A binder has to persuade a protein surface to give up its water. Our site mixes aromatic rings with polar and charged side chains, so the problem is to cover the oily parts without leaving polar groups buried and unpaired. The target is a Bacillales protein annotated as group-specific protein, possibly just one domain of it.

Here is its sequence: MEKMMTININETEVLKLARERIAELVKEVDSEYVYWDSEELMKRTCMSWNTIQNNFFFDPRFIKAKLGGKWYFPVQETREFLRQWLFEHLKKGEM

We start from this 64-residue minibinder: SAARRARRRAYGGEDDYNDVPDTPEEMVEAAQGMSAENARNFIYYIRRTYGARMALIVLIGLAQ

Backbone model:
Amino acid sequence: MEKMMTININETEVLKLARERIAELVKEVDSEYVYWDSEELMKRTCMSWNTIQNNFFFDPRFIKAKLGGKWYFPVQETREFLRQWLFEHLKKGEM
Amino acid sequence: SAARRARRRAYGGEDDYNDVPDTPEEMVEAAQGMSAENARNFIYYIRRTYGARMALIVLIGLAQ
């Protein structure tokens, strides 16, 4: 004999919410970049191209590659470099 | 590079922000806007990318 565990949750609504959440996660994965281009680098740093070049573009720790006349920057390594770079420059008051 | 910058202004952001100084005059001008640390990094980049003669030309230009 089945116990009184019959709780009738709206299964259609739960499935809809789950599908919406999965779609959001797929969009995040689809929009995840392996590299940034220069426009994305400017967007992510809130810096102009001139500011980037004046401050860290030529730092040997800053990984960059030119392909087909465009610059590309590996996302994970660039985030790590920028955290360290910003910390150093807040501490020193230089650049 | 000057032509690319002029076209970029004319078209209001169609540009591809990929201009990096690539002539001695541009390199000297750019280095003047840099910290000493970044300017040294920039001279090393020039040496590596364009050779020792270009780096020397830029250093002489900065001394003027």

All the structures and binding effects we discuss are computed, and none has been measured. Each variant is built on the best design so far, the working design, and its replacements carry forward only when I say we keep them.

## Variant 1: G33T

We begin in the binder's second helix, where G33 has no contacts we can trust, because the starting design cannot be placed reliably on the target. Following G33T, predicted binding is essentially unaltered. The placement stays uncertain with threonine too.

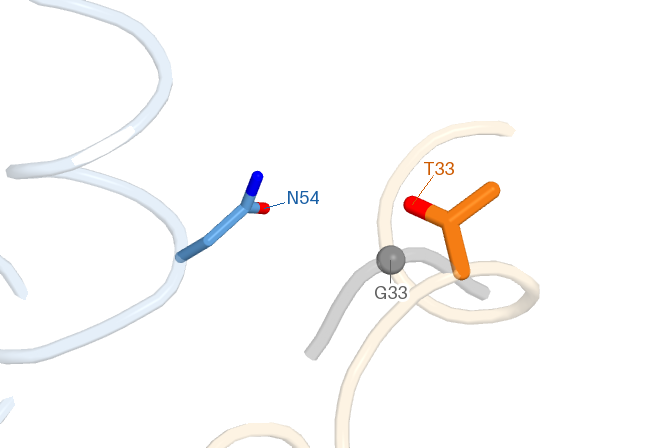
G33T is shown near target N54, with the old side chain gray, the new one orange and target residues blue. The close-ups each come from a single predicted structure, whose polar contacts are dashed; a bond that most other predictions lack is treated as absent in the text.

## Variant 2: P21K

Next, lysine replaces a binder loop proline whose partners are likewise unknown. Carrying P21K, the binder is predicted to be weaker than the working design. There is still no dependable complex to inspect, but proline restricts the backbone, so losing it may loosen the loop.

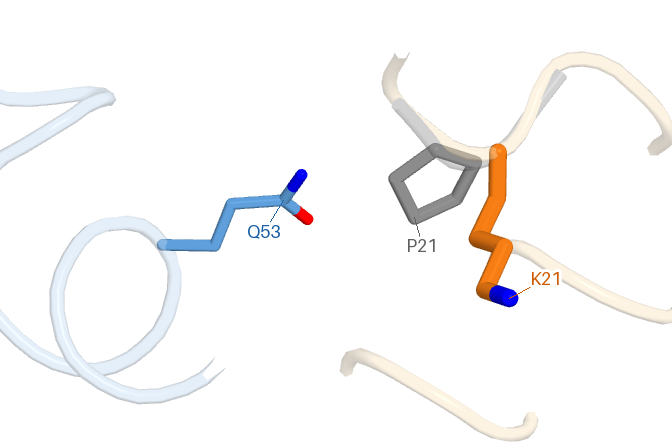
P21K is shown with target Q53.

## Variant 3: Y17M/G33H/N38T

Now the loop, second helix and third helix change together, again with no known contacts. In the prediction, Y17M/G33H/N38T renders the binder about as sticky as before. No clear arrangement emerges, and the individual effects could be small or could cancel.

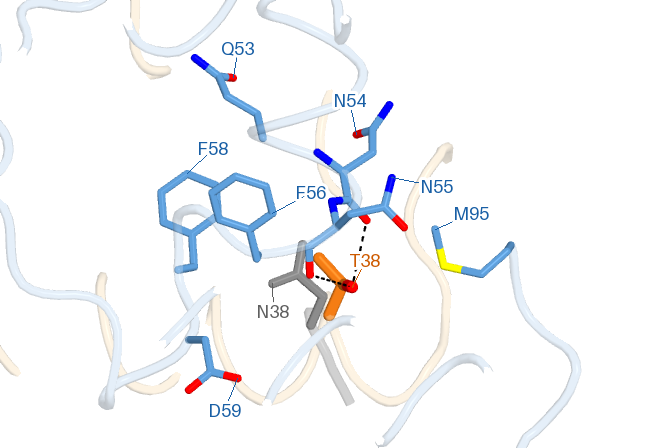
N38T is shown among target residues including Q53, N54, N55 and F58.

## Variant 4: R48E

This replacement reverses a charge in the third helix of our still unplaced binder. The modelled interaction of the R48E variant gains strength over the working design, and we keep it. We now have a credible complex, yet E48 makes no lasting contact with the target. The benefit may be indirect, perhaps through less repulsion among the binder's many arginines.

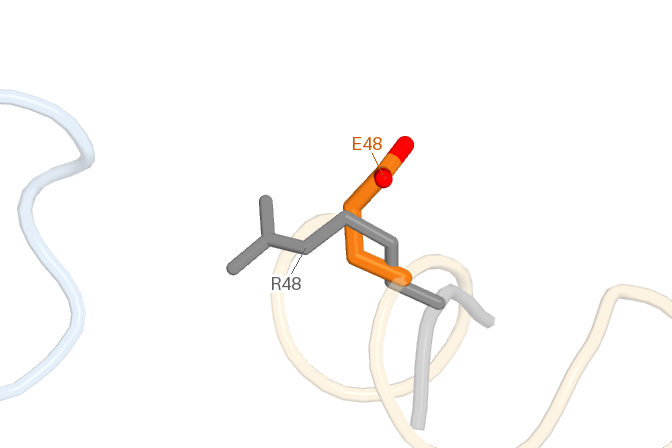
R48E is shown with no target residue close enough to draw.

## Variant 5: D19E

In the binder's loop, D19 forms a salt bridge with target K66 and a hydrogen bond to target W71, while its backbone bonds to target W49 and Q53. We assess D19E, and its predicted binding is weaker. The complex becomes uncertain again. The charge is unchanged, so perhaps a carboxylate held one carbon farther out fits poorly here.

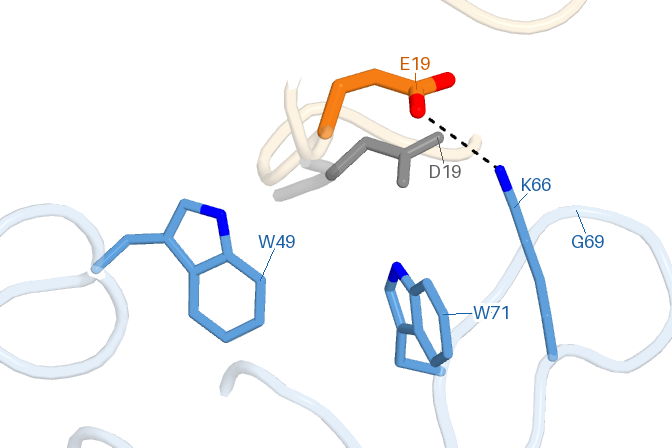
D19E is shown with target W49, K66, G69 and W71.

## Variant 6: E14K/G33E/N41Q

Binder E14, in the loop, grazes target G68 and G69, and binder G33 brushes target N54. On the third helix, N41 rests against target F58, D59 and P60. The E14K/G33E/N41Q variant is expected to bind far less strongly. It has no reliable placement. Lengthening N41 may spoil a close fit, but either charge change could also be responsible.

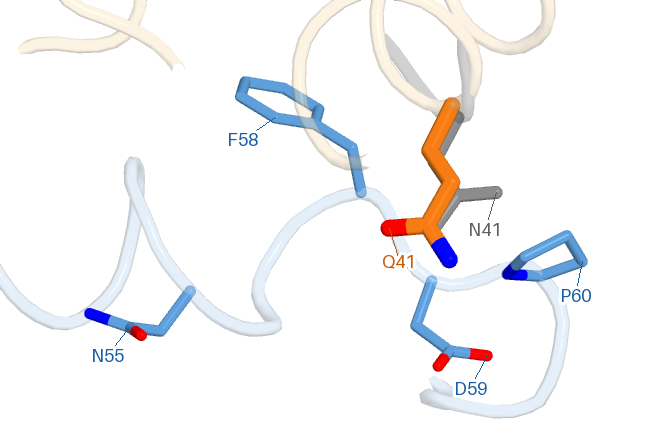
N41Q is shown with target N55, F58, D59 and P60.

## Variant 7: D19Y

We return to binder D19, the partner of target K66 and W71, with an aromatic ring. Following D19Y, computed binding is about the same, so the working design stands. Y19 loses both side-chain interactions but retains the backbone bonds to target W49 and Q53.

The binder also shifts. Its Y17 gains a backbone bond to target S38 and packing against target E39 and M42, while its N18 lets go of target S38 and W49. These trades may balance, and the salt bridge appears dispensable.

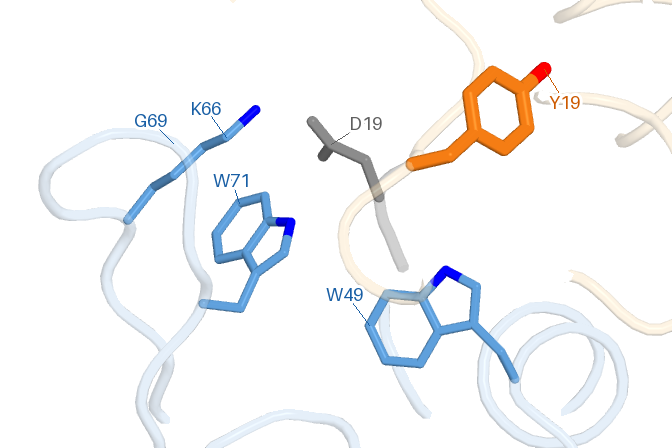
D19Y is shown with target W49, K66, G69 and W71.

## Variant 8: M34T/N38Y

Binder M34 lies in a loop against target F58. On the third helix, N38 hydrogen-bonds to the backbone of target Q53 and N54 and nestles against target N54 and N55. Carrying M34T/N38Y, the binder is predicted to be much weaker. Its position can no longer be trusted. Threonine may lack methionine's reach, or tyrosine may crowd a small polar site; we cannot separate the two.

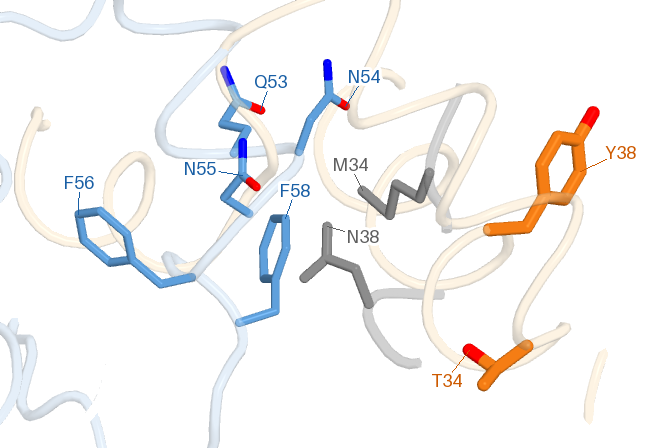
M34T/N38Y is laid onto the earlier design's pose, beside target Q53, N54, N55, F56 and F58.

## Variant 9: A6R

A6, in the binder's first helix, has no regular partner on the target. In the model, A6R renders the binder far less sticky. The complex loses its definition, which the contacts do not explain. A long, charged side chain might disturb the binder's own fold.

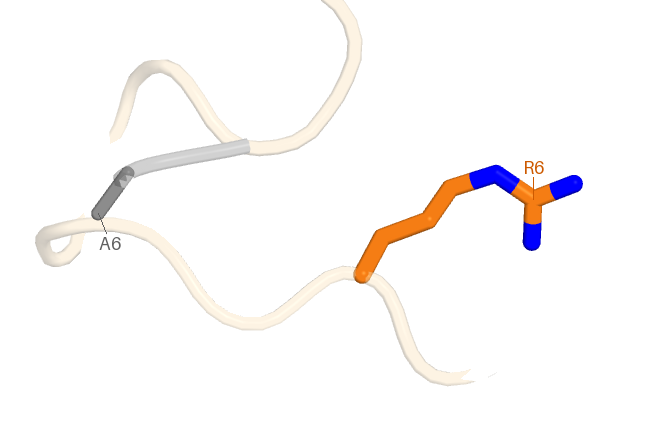
A6R is laid onto the earlier design's pose, with no target residue near enough to draw.

## Variant 10: R9A/A10L

Farther along that helix, neither R9 nor A10 holds on to the target. The predicted interaction of the R9A/A10L variant loses strength. The new residues make no stable contact either, but binder N18 loses its hydrogen bond to target S38, and binder V20 leaves target Q53. This suggests that changes in the helix can reach the loop.

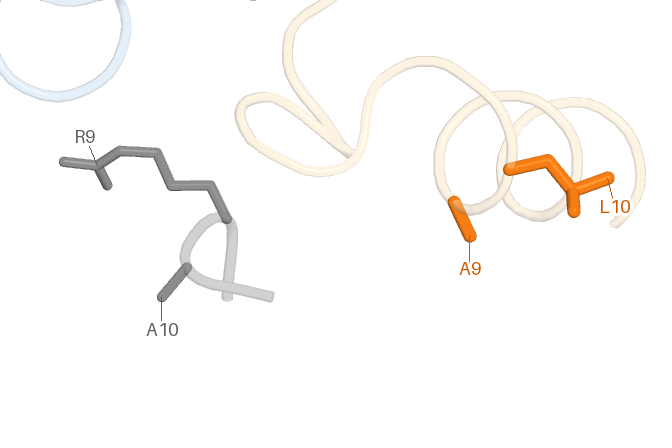
R9A/A10L is shown with the old binder laid onto the new pose and no target residue in drawing range.

## Variant 11: D19Y/L56R/I60R

Tyrosine again replaces binder D19, the partner of target K66, now alongside replacements at two fourth-helix positions that do not engage the target. For D19Y/L56R/I60R, predicted binding is stronger, and we keep all three.

Y19 preserves the backbone bonds, and the binder again shifts its Y17 onto target S38, E39 and M42, giving up some packing by its N18 and V20. Neither arginine finds a steady partner. Since D19Y alone is neutral, the arginine pair seems to matter, perhaps by replacing exposed oily surface or altering overall charge.

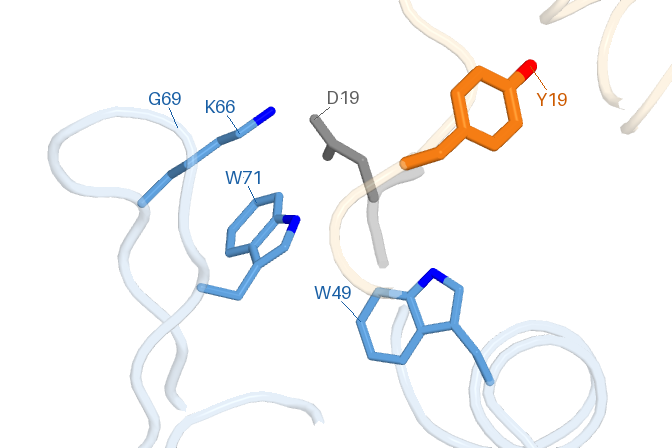
D19Y is shown beside target W49, K66, G69 and W71.

## Variant 12: A3L

Near the start of the binder's first helix, A3 makes no persistent target contact. The A3L variant is predicted to bind more strongly, and we keep it. L3 has no lasting partner on the target either, so the interface offers no explanation, though leucine might help the helix pack within the binder.

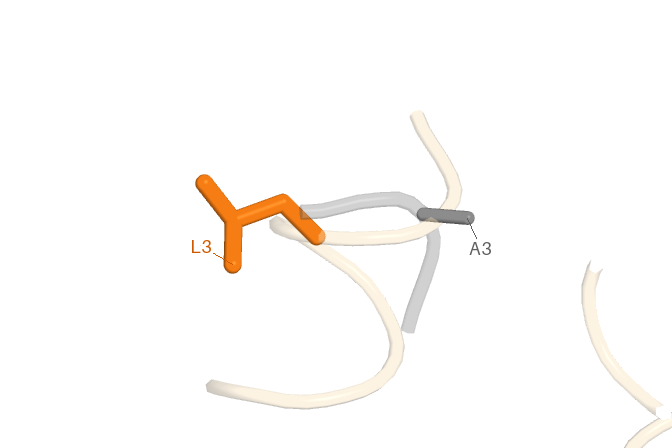
A3L is shown with no target residue close enough to draw.

## Variant 13: R9N/N38T

Binder R9 has no steady target partner, whereas binder N38 bonds to the backbone of target Q53 and N54. Following R9N/N38T, modelled binding is practically unaltered. N9 remains unengaged, and T38 retains the bond and packing with target N54 while losing the bond to Q53. A small hydroxyl group apparently does much of the amide's job.

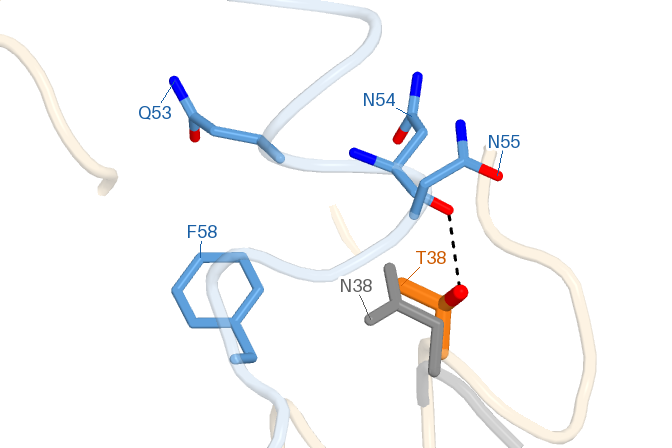
N38T is shown with target Q53, N54, N55 and F58.

## Variant 14: Y17I/N38F

In the binder's loop, Y17 leans on target E39, M42 and W49 and bonds through its backbone to target S38. Binder N38 still holds the target's backbone. Carrying Y17I/N38F, the binder is expected to be weaker.

I17 preserves those loop contacts. F38 touches target N54, N55 and F58 but has no side-chain hydrogen bonds, while binder M34 and N41 lose contact with target F58 and D59, respectively. That makes phenylalanine the likelier cause, although it is not tested alone.

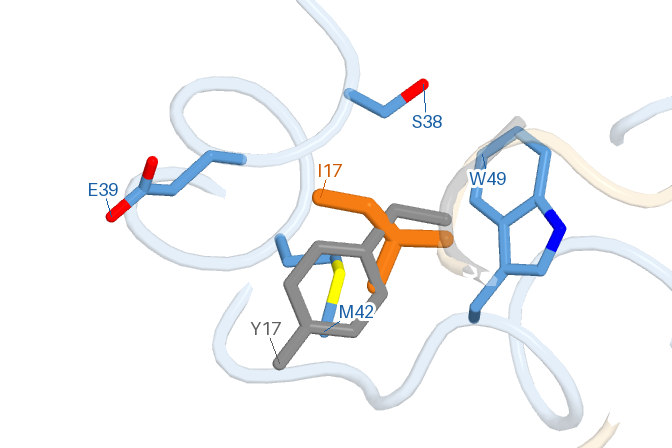
Y17I is shown with target S38, E39, M42 and W49.

## Variant 15: A10L/A39R

On the binder's first helix, A10 only skims target N50, and on its third, A39 has no consistent partner. In the calculation, A10L/A39R renders the binder stickier, so we keep both. Neither new side chain settles on the target, leaving the gain unexplained by contacts. A10L also appears in the weaker R9A/A10L, so we cannot simply credit leucine.

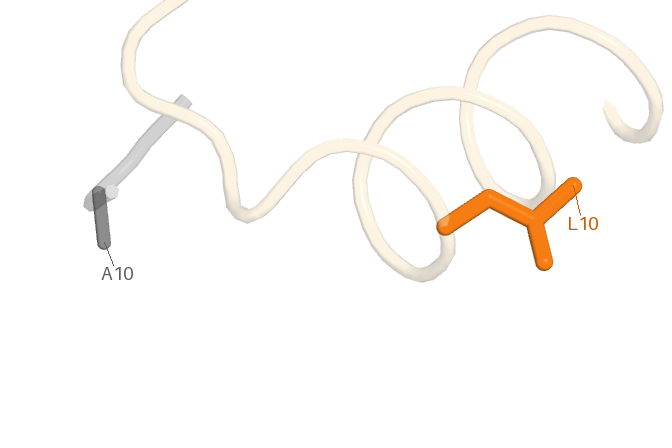
A10L is shown with the old binder laid onto the new pose and no target residue near enough to draw.

## Variant 16: F42Y

On the binder's third helix, F42 meets the ring of target F58, and this replacement adds just a hydroxyl. The predicted interaction of the F42Y variant loses a great deal of strength. Y42 still meets that ring, but binder N41 no longer does, and binder Y19 loses its backbone bond to target Q53. Binder N38 picks up target N55. The hydroxyl may be costly to bury, nudging the interface out of alignment.

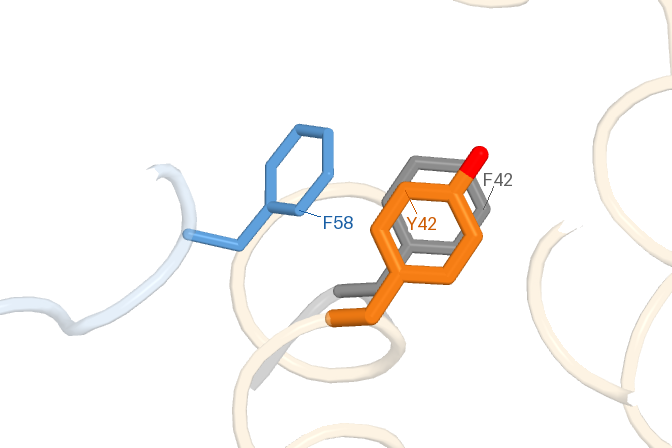
F42Y is shown with target F58.

## Variant 17: R4E/N18R

R4, in the binder's first helix, has no stable target contact. In the loop, N18 hydrogen-bonds to target S38, lies against target K70 and W71, and shares backbone-mediated bonds with that tryptophan. We assess R4E/N18R, and its computed binding is weaker.

E4 stays unengaged, and R18 merely rests on target S38 and W49. The binder shifts, bringing its V20 against target W49 and breaking the bond from its Y17 to target S38. The lost hydrogen bonds are a plausible cause, though R4E may contribute.

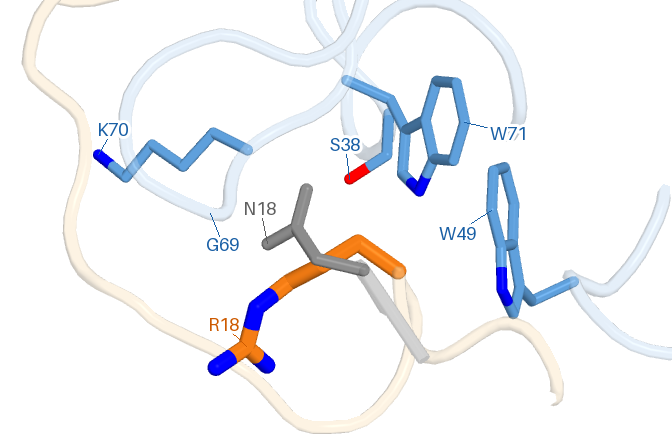
N18R is shown with target S38, W49, G69, K70 and W71.

## Variant 18: R4W/V20W

Tryptophan now replaces both the unengaged R4 and the binder's loop residue V20, which sits against target F57, F58 and W71. The R4W/V20W variant is predicted to bind much less strongly. No trustworthy complex remains. A space that suits valine may be too tight for an indole ring, although we cannot rule out R4W.

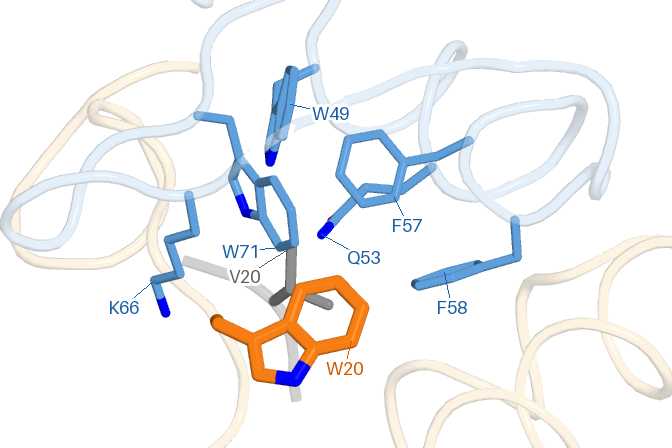
V20W is shown with target W49, Q53, F57, F58, K66 and W71.

## Variant 19: R4Y/F42W/Y44F

Here R4 changes along with two third-helix residues: F42, touching target F58, and Y44, touching target P60. Following R4Y/F42W/Y44F, predicted binding is greatly reduced. W42 still reaches target F58 and binder N38 gains target N55, but neither Y4 nor F44 holds a contact. Extra bulk at position 42 and lost packing at 44 are both possible causes.

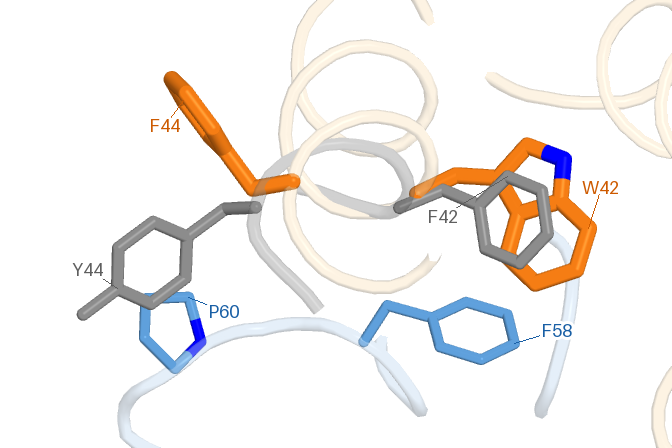
F42W and Y44F are shown with target F58 and P60.

## What the predictions favor

The best design is variant 15, which carries A3L/A10L/D19Y/A39R/R48E/L56R/I60R. It is predicted to bind far better than the start, with a confidently modelled interface.

Here is its sequence: SALRRARRRLYGGEDDYNYVPDTPEEMVEAAQGMSAENRRNFIYYIRETYGARMARIVLRGLAQ

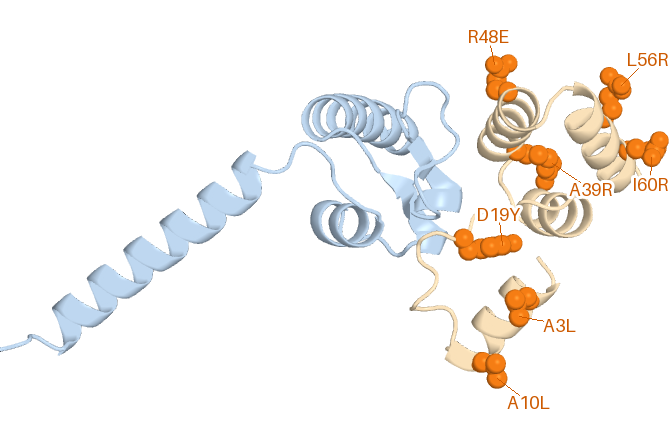
The final complex shows the target in pale blue and the binder in pale orange, with side chains that differ from the start as orange spheres.

Notice that of the retained replacements, only D19Y steadily touches the target. Positions outside the interface matter in both directions, for reasons the contacts leave open.

At the interface, the predictions favor a binder loop that hydrogen-bonds to target S38, W49, Q53 and W71. That means a side chain able to pack at 17, asparagine at 18 and a compact hydrophobe at 20. Position 19 bonds through its backbone and accepts aspartate or tyrosine, while glutamate fares worse.

They also favor surrounding target F58 with binder V20, M34, N41, F42 and Y45, with phenylalanine preferred at 42. Around that cluster, binder Y44 covers target P60, binder E37 pairs with target K92, and a small polar residue at 38 bonds to the target's backbone. The predictions argue against tyrosine at 42 and arginine at 6 and, less certainly because those replacements come in groups, against bulky side chains at 18, 20 and 38.